User: The target is phosphopantetheine adenylyltransferase from Bacteroidota, an enzyme of coenzyme A biosynthesis.

Target sequence: MEKKAIFAGSFDPFTAGHEHIVRRALCLFDRIIIGVGYNIKKKGFLTTENRVRLIRDVFRGEPRVSAEAYEGLTADFCRRRGVKILLRGLRSVDDFESDRTIDAVNKRLDPEIETFYLFTDPHLGAISSAVVKELYVHGADTARFLPRGIDLKEYL

Starting minibinder, 66 residues: DDFEEEMEIQKEIEKRILRLLRRILNGEKLSEDEVEELKELIDNFDGEFSDVKDDLMGLVEEYENQ

The two are predicted to dock like this:
């Protein structure tokens, strides 16, 4: 049986921290689908199309990883893809407390979903989409917070 | 400074959201004002779990329809 997981998020943008989690998870899963969740009511930093394109560029040499957009509940996306495992990264103890609650929400919405957590490596713990956006808006170099070879300007 | 102050505000909003969600998950009743507050907090939250806001709102809507 092929083991599949979904790594879901806004990924606005997808970061070096996100990439590291996905690449580590390939020791556990045969396929990882990166689900880019979008909400029409909210303006993003990158368009949904460009978020997906960025992620596909990051994993161009890795056929076990795919990316696609979805709208609505993450649980519904999982059901549509026949996947019962969600993948998440944990950066801190504070993330653990909030992620416990989020896990309970997802279980309430679909009890068959299990969330698998990986701790973010300590040297990547300060990386977040919010940090990348803040640095970019203030004209600072963002390269070290993005996957290698990604120039953020190409996706704006 | 303004950045540190904003971060602290977002943490307090996060704590409030999580507290209200845990009450729903534990089967407690929320007042109409508390439900409205929770929805507004989730809609406007820009912190650590903003990537799951639709899932959180889904739970709140499920609660309202019971």
């Amino acid at each position: 049986m092929e083991k599949k997981a979904i790594f879901a998020g806004s990924f606005d943008p997808f970061t070096a921290g996100h990439e590291h989690i996905v690449r580590r998870a390939l020791c556990l899963f045969d396929r990882i689908i990166i689900g880019v969740g979008y909400n029409i009511k909210k303006k993003g930093f990158l368009t949904t199309e460009n978020r997906v394109r960025l992620i596909r560029d990051v994993f161009r040499g890795e056929p076990r990883v795919s990316a696609e957009a979805y709208e609505g509940l993450t649980a519904d996306f999982c059901r549509r893809r026949g996947v019962k495992i969600l993948l998440r990264g944990l950066r801190s103890v504070d993330d653990f407390e909030s992620d416990r609650t989020i896990d309970a929400v997802n279980k309430r919405l679909d009890p068959e979903i299990e969330t698998f957590y990986l701790f973010t490596d300590p040297h990547l713990g300060a990386i977040s989409s919010a940090v990348v956006k803040e640095l970019y808006v203030h004209g600072a170099d963002t390269a070290r917070f993005l996957p290698r070879g990604i120039d953020l300007k190409e996706y704006l | 400074d303004d950045f540190e102050e904003e971060m602290e505000i977002q943490k307090e909003i996060e704590k409030r959201i999580l507290r209200l969600l845990r009450r729903i998950l534990n089967g407690e009743k929320l007042s109409e004002d508390e439900v409205e507050e929770l929805k507004e907090l989730i809609d406007n939250f820009d912190g650590e779990f903003s990537d799951v806001k639709d899932d959180l709102m889904g739970l709140v809507e499920e609660y309202e329809n019971q």

What is the site like?

Advisor: It centres on a target helix where Ser98, Thr101, Ile102, Ala104 and Val105 offer a surface for nonpolar side chains. Charged target residues lie around it, including Arg88, Arg91, Asp95, Asp99 and Arg108, with further polar groups at Ser10 and Thr74. The binder meets the site with its first and third helices and the loop leading into the third. All structures and outcomes here are computed predictions, not measurements, and real binding may differ.

User: What does Leu25→Gln do to the binder?

Advisor: Predicted binding is greatly reduced. Leu25, in the first helix, rests against the target's Ala104, Val105 and Arg108. With glutamine the binder cannot be placed reliably, so there are no new contacts to read. A polar amide probably suits this largely nonpolar patch poorly. The starting sequence remains the working design.

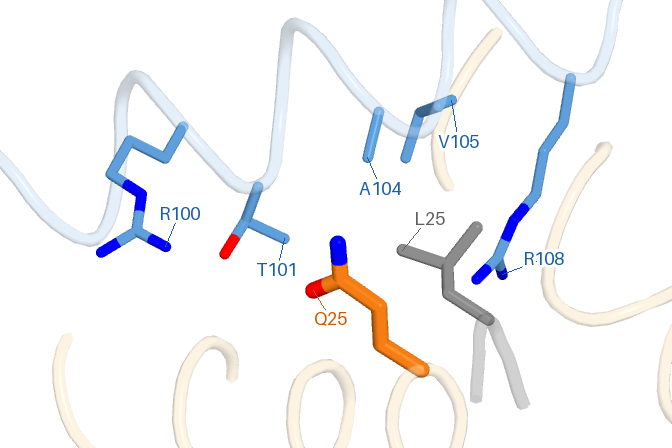
Leu25→Gln near target Ala104, Val105 and Arg108, with the old side chain in gray, the new one in orange and target residues in blue. In every panel, a dashed line is a polar contact in that particular model; the text follows the consensus of the predictions, so the two can differ.

User: What about Asp55→Leu, in the third helix?

Advisor: Predicted binding is essentially unchanged. Aspartate hydrogen-bonds to the side chain and backbone of target Thr74. Leucine lies against target Val105 and Asn106 instead, and binder Glu62 gains contact with target Leu109. The new packing may offset the lost hydrogen bonds. Asp55 stays.

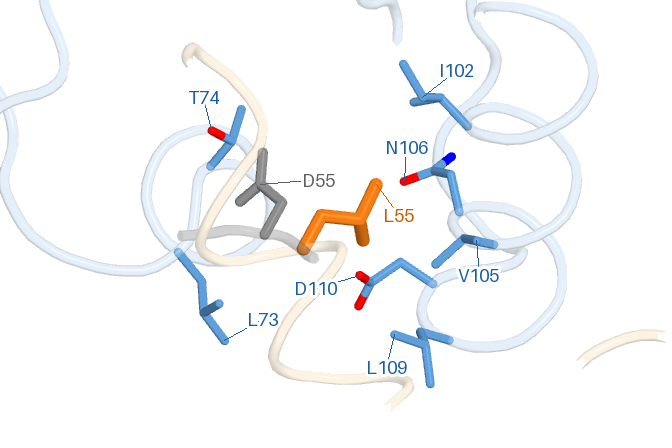
Asp55→Leu beside target Thr74, Val105 and Asn106.

User: And Leu59→Ile, a turn further along?

Advisor: It comes out behind in the prediction. Isoleucine keeps leucine's contacts with target Val105 and Arg108 and adds Leu109, but binder Leu21 loses touch with target Thr101. Branching close to the backbone may alter how the helix sits, so leucine is retained.

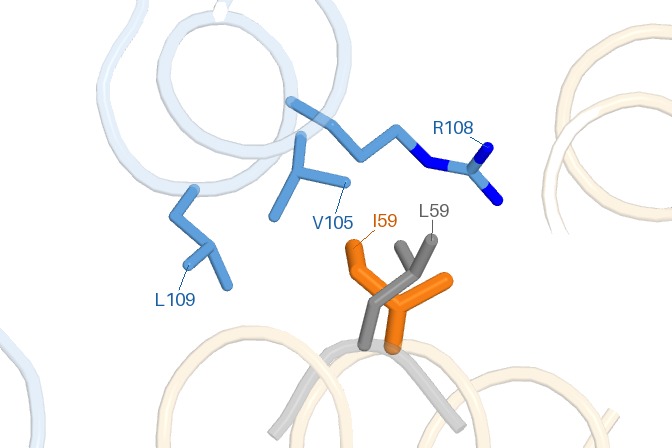
Leu59→Ile with target Val105, Arg108 and Leu109.

User: How does Phe49→Lys fare in the binder's loop?

Advisor: Predicted binding is greatly improved. Phenylalanine leans on target Ser98 and Ile102. Lysine still touches Ser98 and forms salt bridges with target Asp95 and Asp99, which apparently outweigh the like charges of nearby target Arg88 and Arg91. Binder Phe3 also gains packing with target Ala130 and Val131, as does binder Arg22 with target Thr101. Lys49 enters the working design.

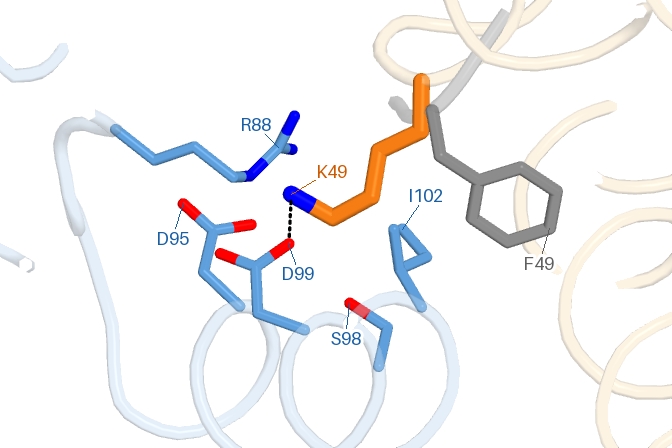
Phe49→Lys among target Arg88, Asp95, Ser98, Asp99 and Ile102.

User: What happens with Leu59→Ala?

Advisor: This change reduces predicted binding and is dropped. Alanine reaches target Val105 but not Arg108, and the backbone of binder Leu25 loses a hydrogen bond to that arginine. Taken with the isoleucine trial, this suggests that both leucine's reach and its shape matter.

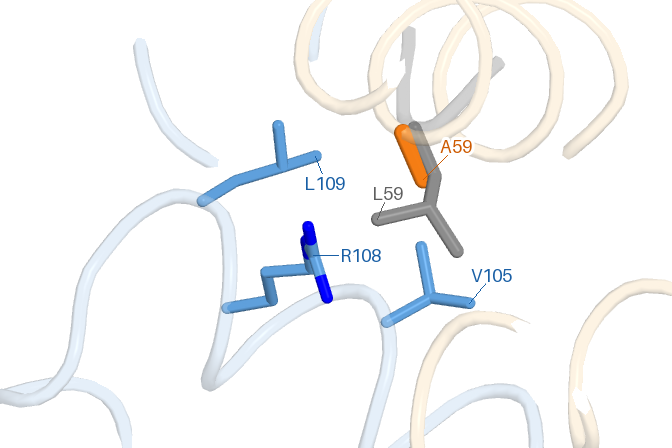
Leu59→Ala opposite target Val105, Arg108 and Leu109.

User: And Leu20→Tyr, in the first helix?

Advisor: It falls behind the working design in the prediction. Neither residue makes lasting contact with the target. Elsewhere, binder Leu21 replaces binder Arg22 in packing against target Thr101, and binder Glu48 gains a hydrogen bond to target Ser128. These shifts do not explain the result.

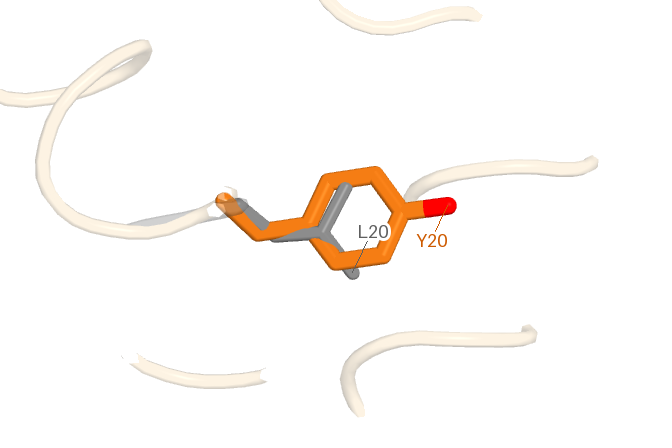
Leu20→Tyr, with no target residue close enough to draw.

User: What does Asp55→His do?

Advisor: Predicted binding drops sharply. Where aspartate hydrogen-bonds to target Thr74, histidine leaves the complex without a dependable arrangement. Since leucine is tolerated here, losing those bonds is unlikely to be the whole cause, and the rigid polar ring may fit badly. Asp55 is kept.

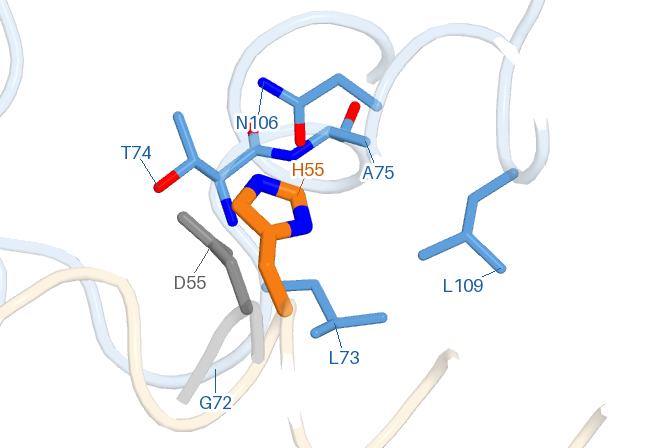
Asp55→His near target Gly72, Thr74 and Asn106.

User: How about Leu18→Ser, in the first helix?

Advisor: Predicted binding is reduced. Leucine spans target Ser98 and Thr101, whereas serine touches only Thr101. Among other shifts, binder Leu25 loses contact with target Val105, while binder Glu48 gains hydrogen bonds to target Ser128 and Ala130. The small polar side chain probably covers the target helix too thinly, and Leu18 remains.

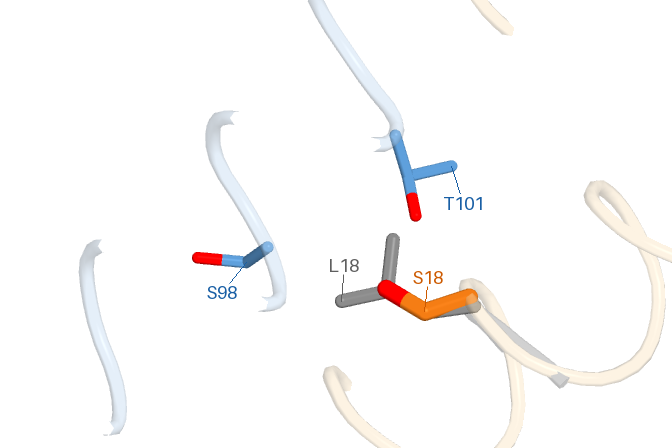
Leu18→Ser beside target Ser98 and Thr101.

User: And Leu56→Ser, in the third?

Advisor: Serine comes out behind in the prediction here too. Leucine sits against target Val105, while serine only grazes target Ile102. Binder Lys49 also loses packing with target Asp95 and Ser98, though it gains a hydrogen bond to the latter. Serine likely leaves a gap over nonpolar surface, and the change is set aside.

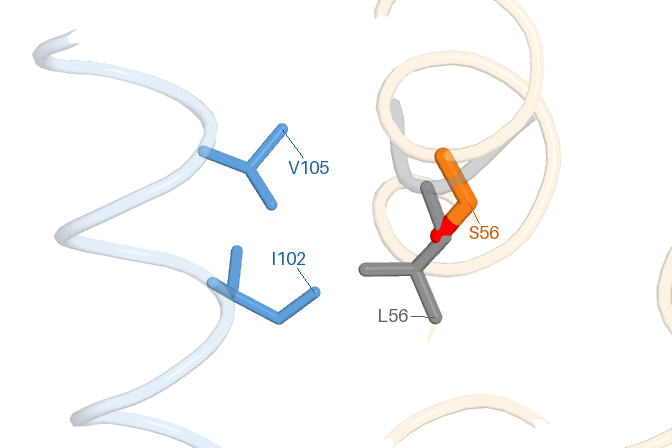
Leu56→Ser with target Ile102 and Val105.

User: What comes of Glu14→Met, in the first helix?

Advisor: Predicted binding is improved, and Met14 joins the working design. Glutamate merely brushes target Ser98 and methionine has no steady partner, so direct contacts offer no explanation. The effect may be indirect: hydrogen bonds appear from binder Glu48, Asp51 and Asp54 to target Ser128, Ser10 and Gly72 respectively, although the one from binder Leu25's backbone to target Arg108 disappears.

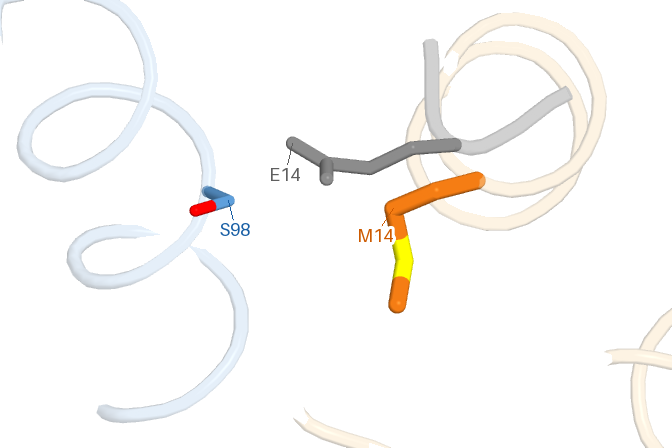
Glu14→Met near target Ser98.

User: What about Ser50→Ala, early in the third helix?

Advisor: The two are about level in the prediction. Either side chain only skims target Ser10, suggesting that the binder's hydroxyl contributes little. Ser50 stays.

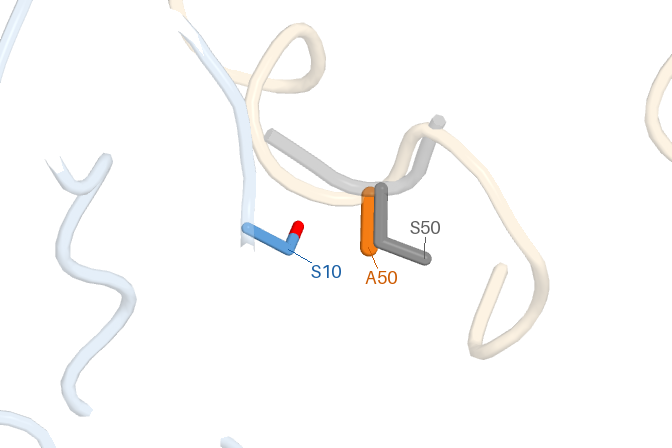
Ser50→Ala next to target Ser10.

User: And Asn44→Arg, in the second helix?

Advisor: Predicted binding hardly moves. Asparagine lightly touches target Lys42, and arginine finds no lasting partner. A salt bridge appears between binder Lys11 and target Asp94 without evident benefit, and the working design keeps Asn44.

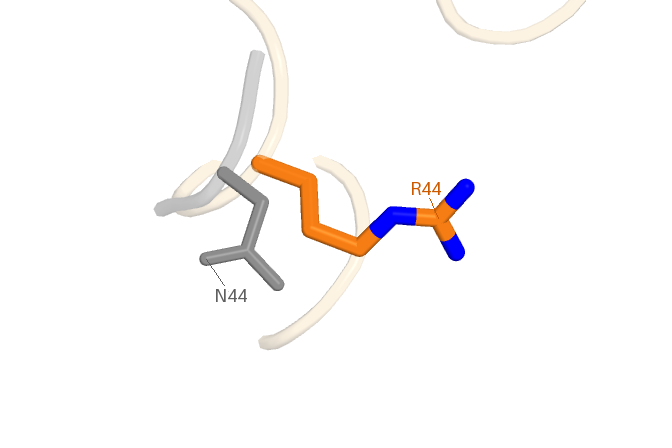
Asn44→Arg, with no target residue near enough to show.

User: How does Ser50→Asn compare?

Advisor: It leaves predicted binding about the same and is not carried forward. Asparagine turns the glancing contact with target Ser10 into a hydrogen bond. Such a bond may gain little if it simply replaces bonds to water.

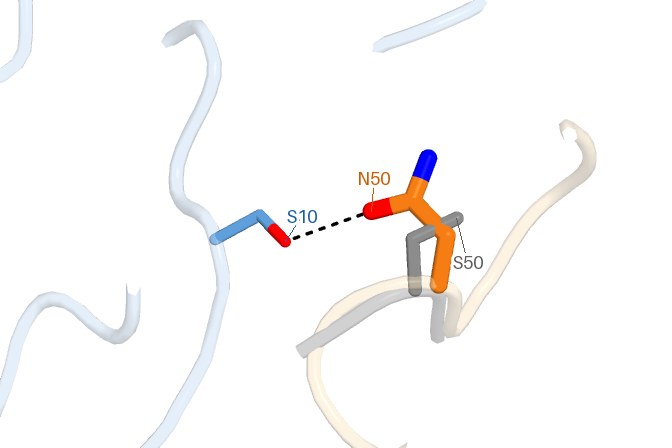
Ser50→Asn beside target Ser10.

User: What does Leu56→Phe do?

Advisor: It comes out ahead in the prediction. Leucine contacts target Val105, while phenylalanine covers both Ile102 and Val105. Binder Leu21 also regains target Thr101, and binder Asp51 adds a hydrogen bond to target Ser10. The order of serine, leucine and phenylalanine suggests that this space rewards nonpolar bulk. The working design takes Phe56.

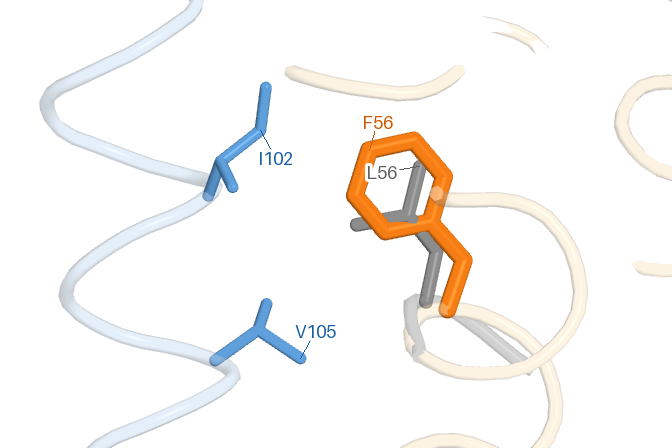
Leu56→Phe with target Ile102 and Val105.

User: And Asp51→Tyr, in the same helix?

Advisor: Predicted binding is effectively unchanged. Aspartate lies against target Gly9 and Ser10 and hydrogen-bonds to the latter. Tyrosine keeps that packing and the bond from its own backbone, extends to target Ala8 and Gly37, and hydrogen-bonds to target Arg88. Giving up aspartate's side-chain bonds to Ser10 seems to balance those gains, and Asp51 remains.

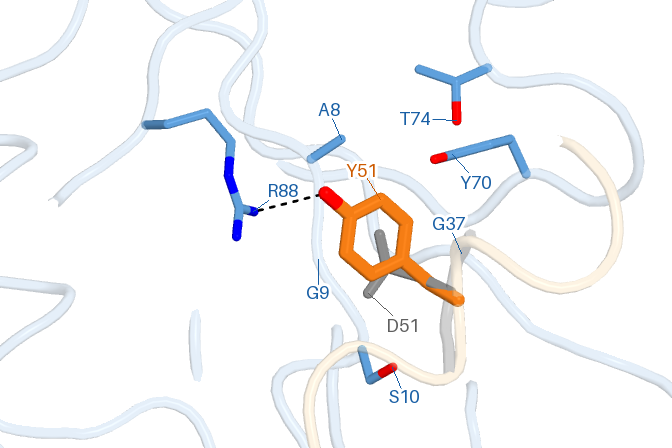
Asp51→Tyr among target Ala8, Gly9, Ser10, Gly37 and Arg88.

User: What does Leu25→Gln do in the present working design?

Advisor: Again it falls far behind in the prediction. Leucine contacts target Ala104 and Val105, but glutamine retains only Ala104. The same outcome in both backgrounds points to a need for nonpolar packing here, so Leu25 stays.

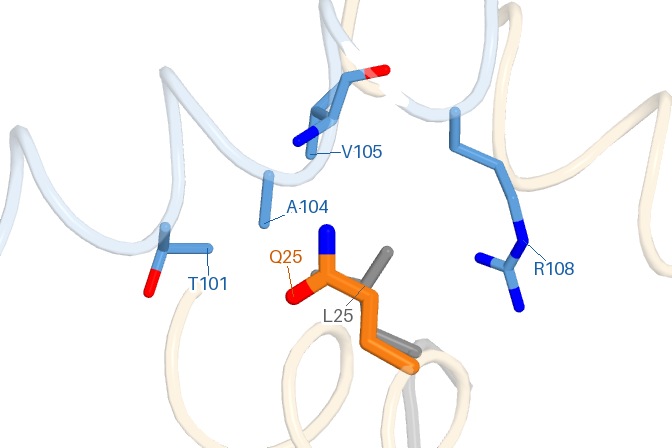
Leu25→Gln facing target Thr101, Ala104, Val105 and Arg108.

User: How about Lys49→His?

Advisor: Predicted binding is reduced. Histidine hydrogen-bonds to target Arg88 and touches target Ile102, but gives up lysine's salt bridges to target Asp95 and Asp99 and its hydrogen bond to target Ser98. Shorter and mostly neutral, it is probably a poorer partner for those acids.

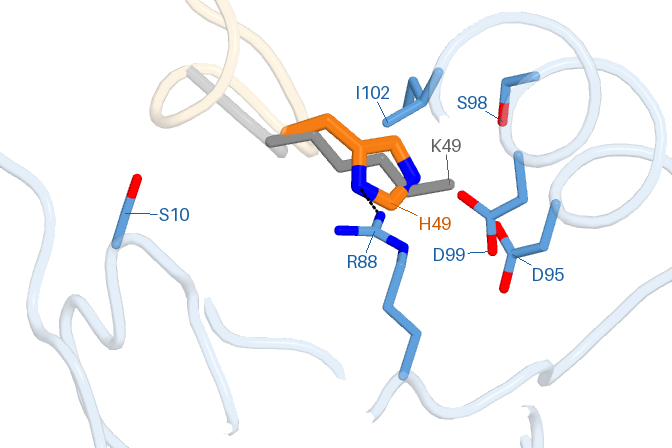
Lys49→His with target Arg88, Asp95, Asp99 and Ile102.

User: And Lys49→Asn?

Advisor: Asparagine also trails lysine in the prediction. It hydrogen-bonds to target Arg88, but the salt bridges are gone. Removing the like charge beside that arginine does not seem to repay their loss, and Lys49 is retained.

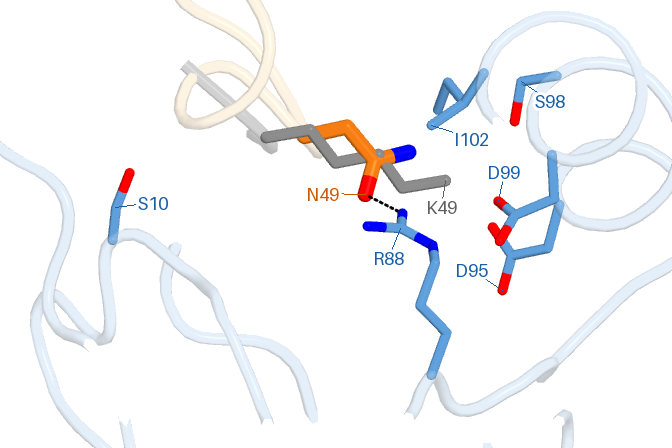
Lys49→Asn near target Arg88, Asp95, Ser98 and Asp99.

User: Which design ranks best overall?

Advisor: The one carrying Glu14→Met + Phe49→Lys + Leu56→Phe. It comes out far ahead of the start in the prediction, and its interface is modelled with confidence.

Final sequence: DDFEEEMEIQKEIMKRILRLLRRILNGEKLSEDEVEELKELIDNFDGEKSDVKDDFMGLVEEYENQ

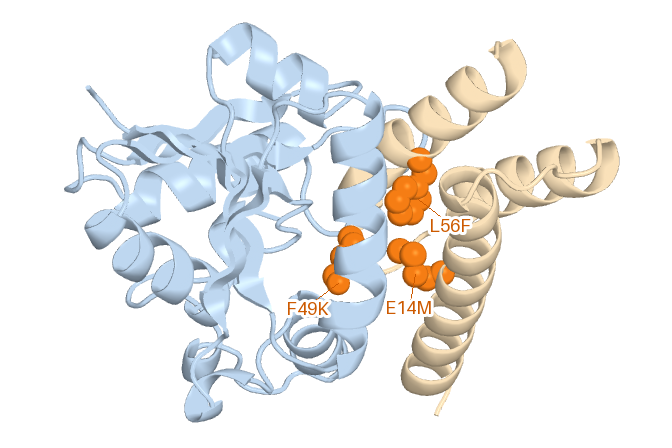
The whole final complex, with the target in pale blue, the binder in pale orange and the changed side chains Met14, Lys49 and Phe56 as orange spheres.

User: What does this target want from a binder?

Advisor: The predictions favor a long, positive side chain at binder position 49, where lysine reaches target Asp95 and Asp99. They also favor nonpolar cover along the target helix from Ser98 to Arg108: leucines at binder positions 18, 25 and 59, and the larger phenylalanine at 56. Methionine is preferred to glutamate at 14, for unclear reasons.

Around that core, binder Glu48 and Glu62 pair with target Arg91 and Arg108, though no trial tests them. Binder Asp51 and Asp55 hydrogen-bond to target Ser10 and Thr74, yet tyrosine at 51 and leucine at 55 do about as well, and the changes at 44 and 50 make little difference.

The predictions most strongly disfavor glutamine at 25, histidine at 55 and phenylalanine at 49. They also argue against histidine or asparagine at 49, serine at 18 or 56, alanine or isoleucine at 59, and tyrosine at 20. Matching charge and shape in the core appears to matter more than simply adding contacts.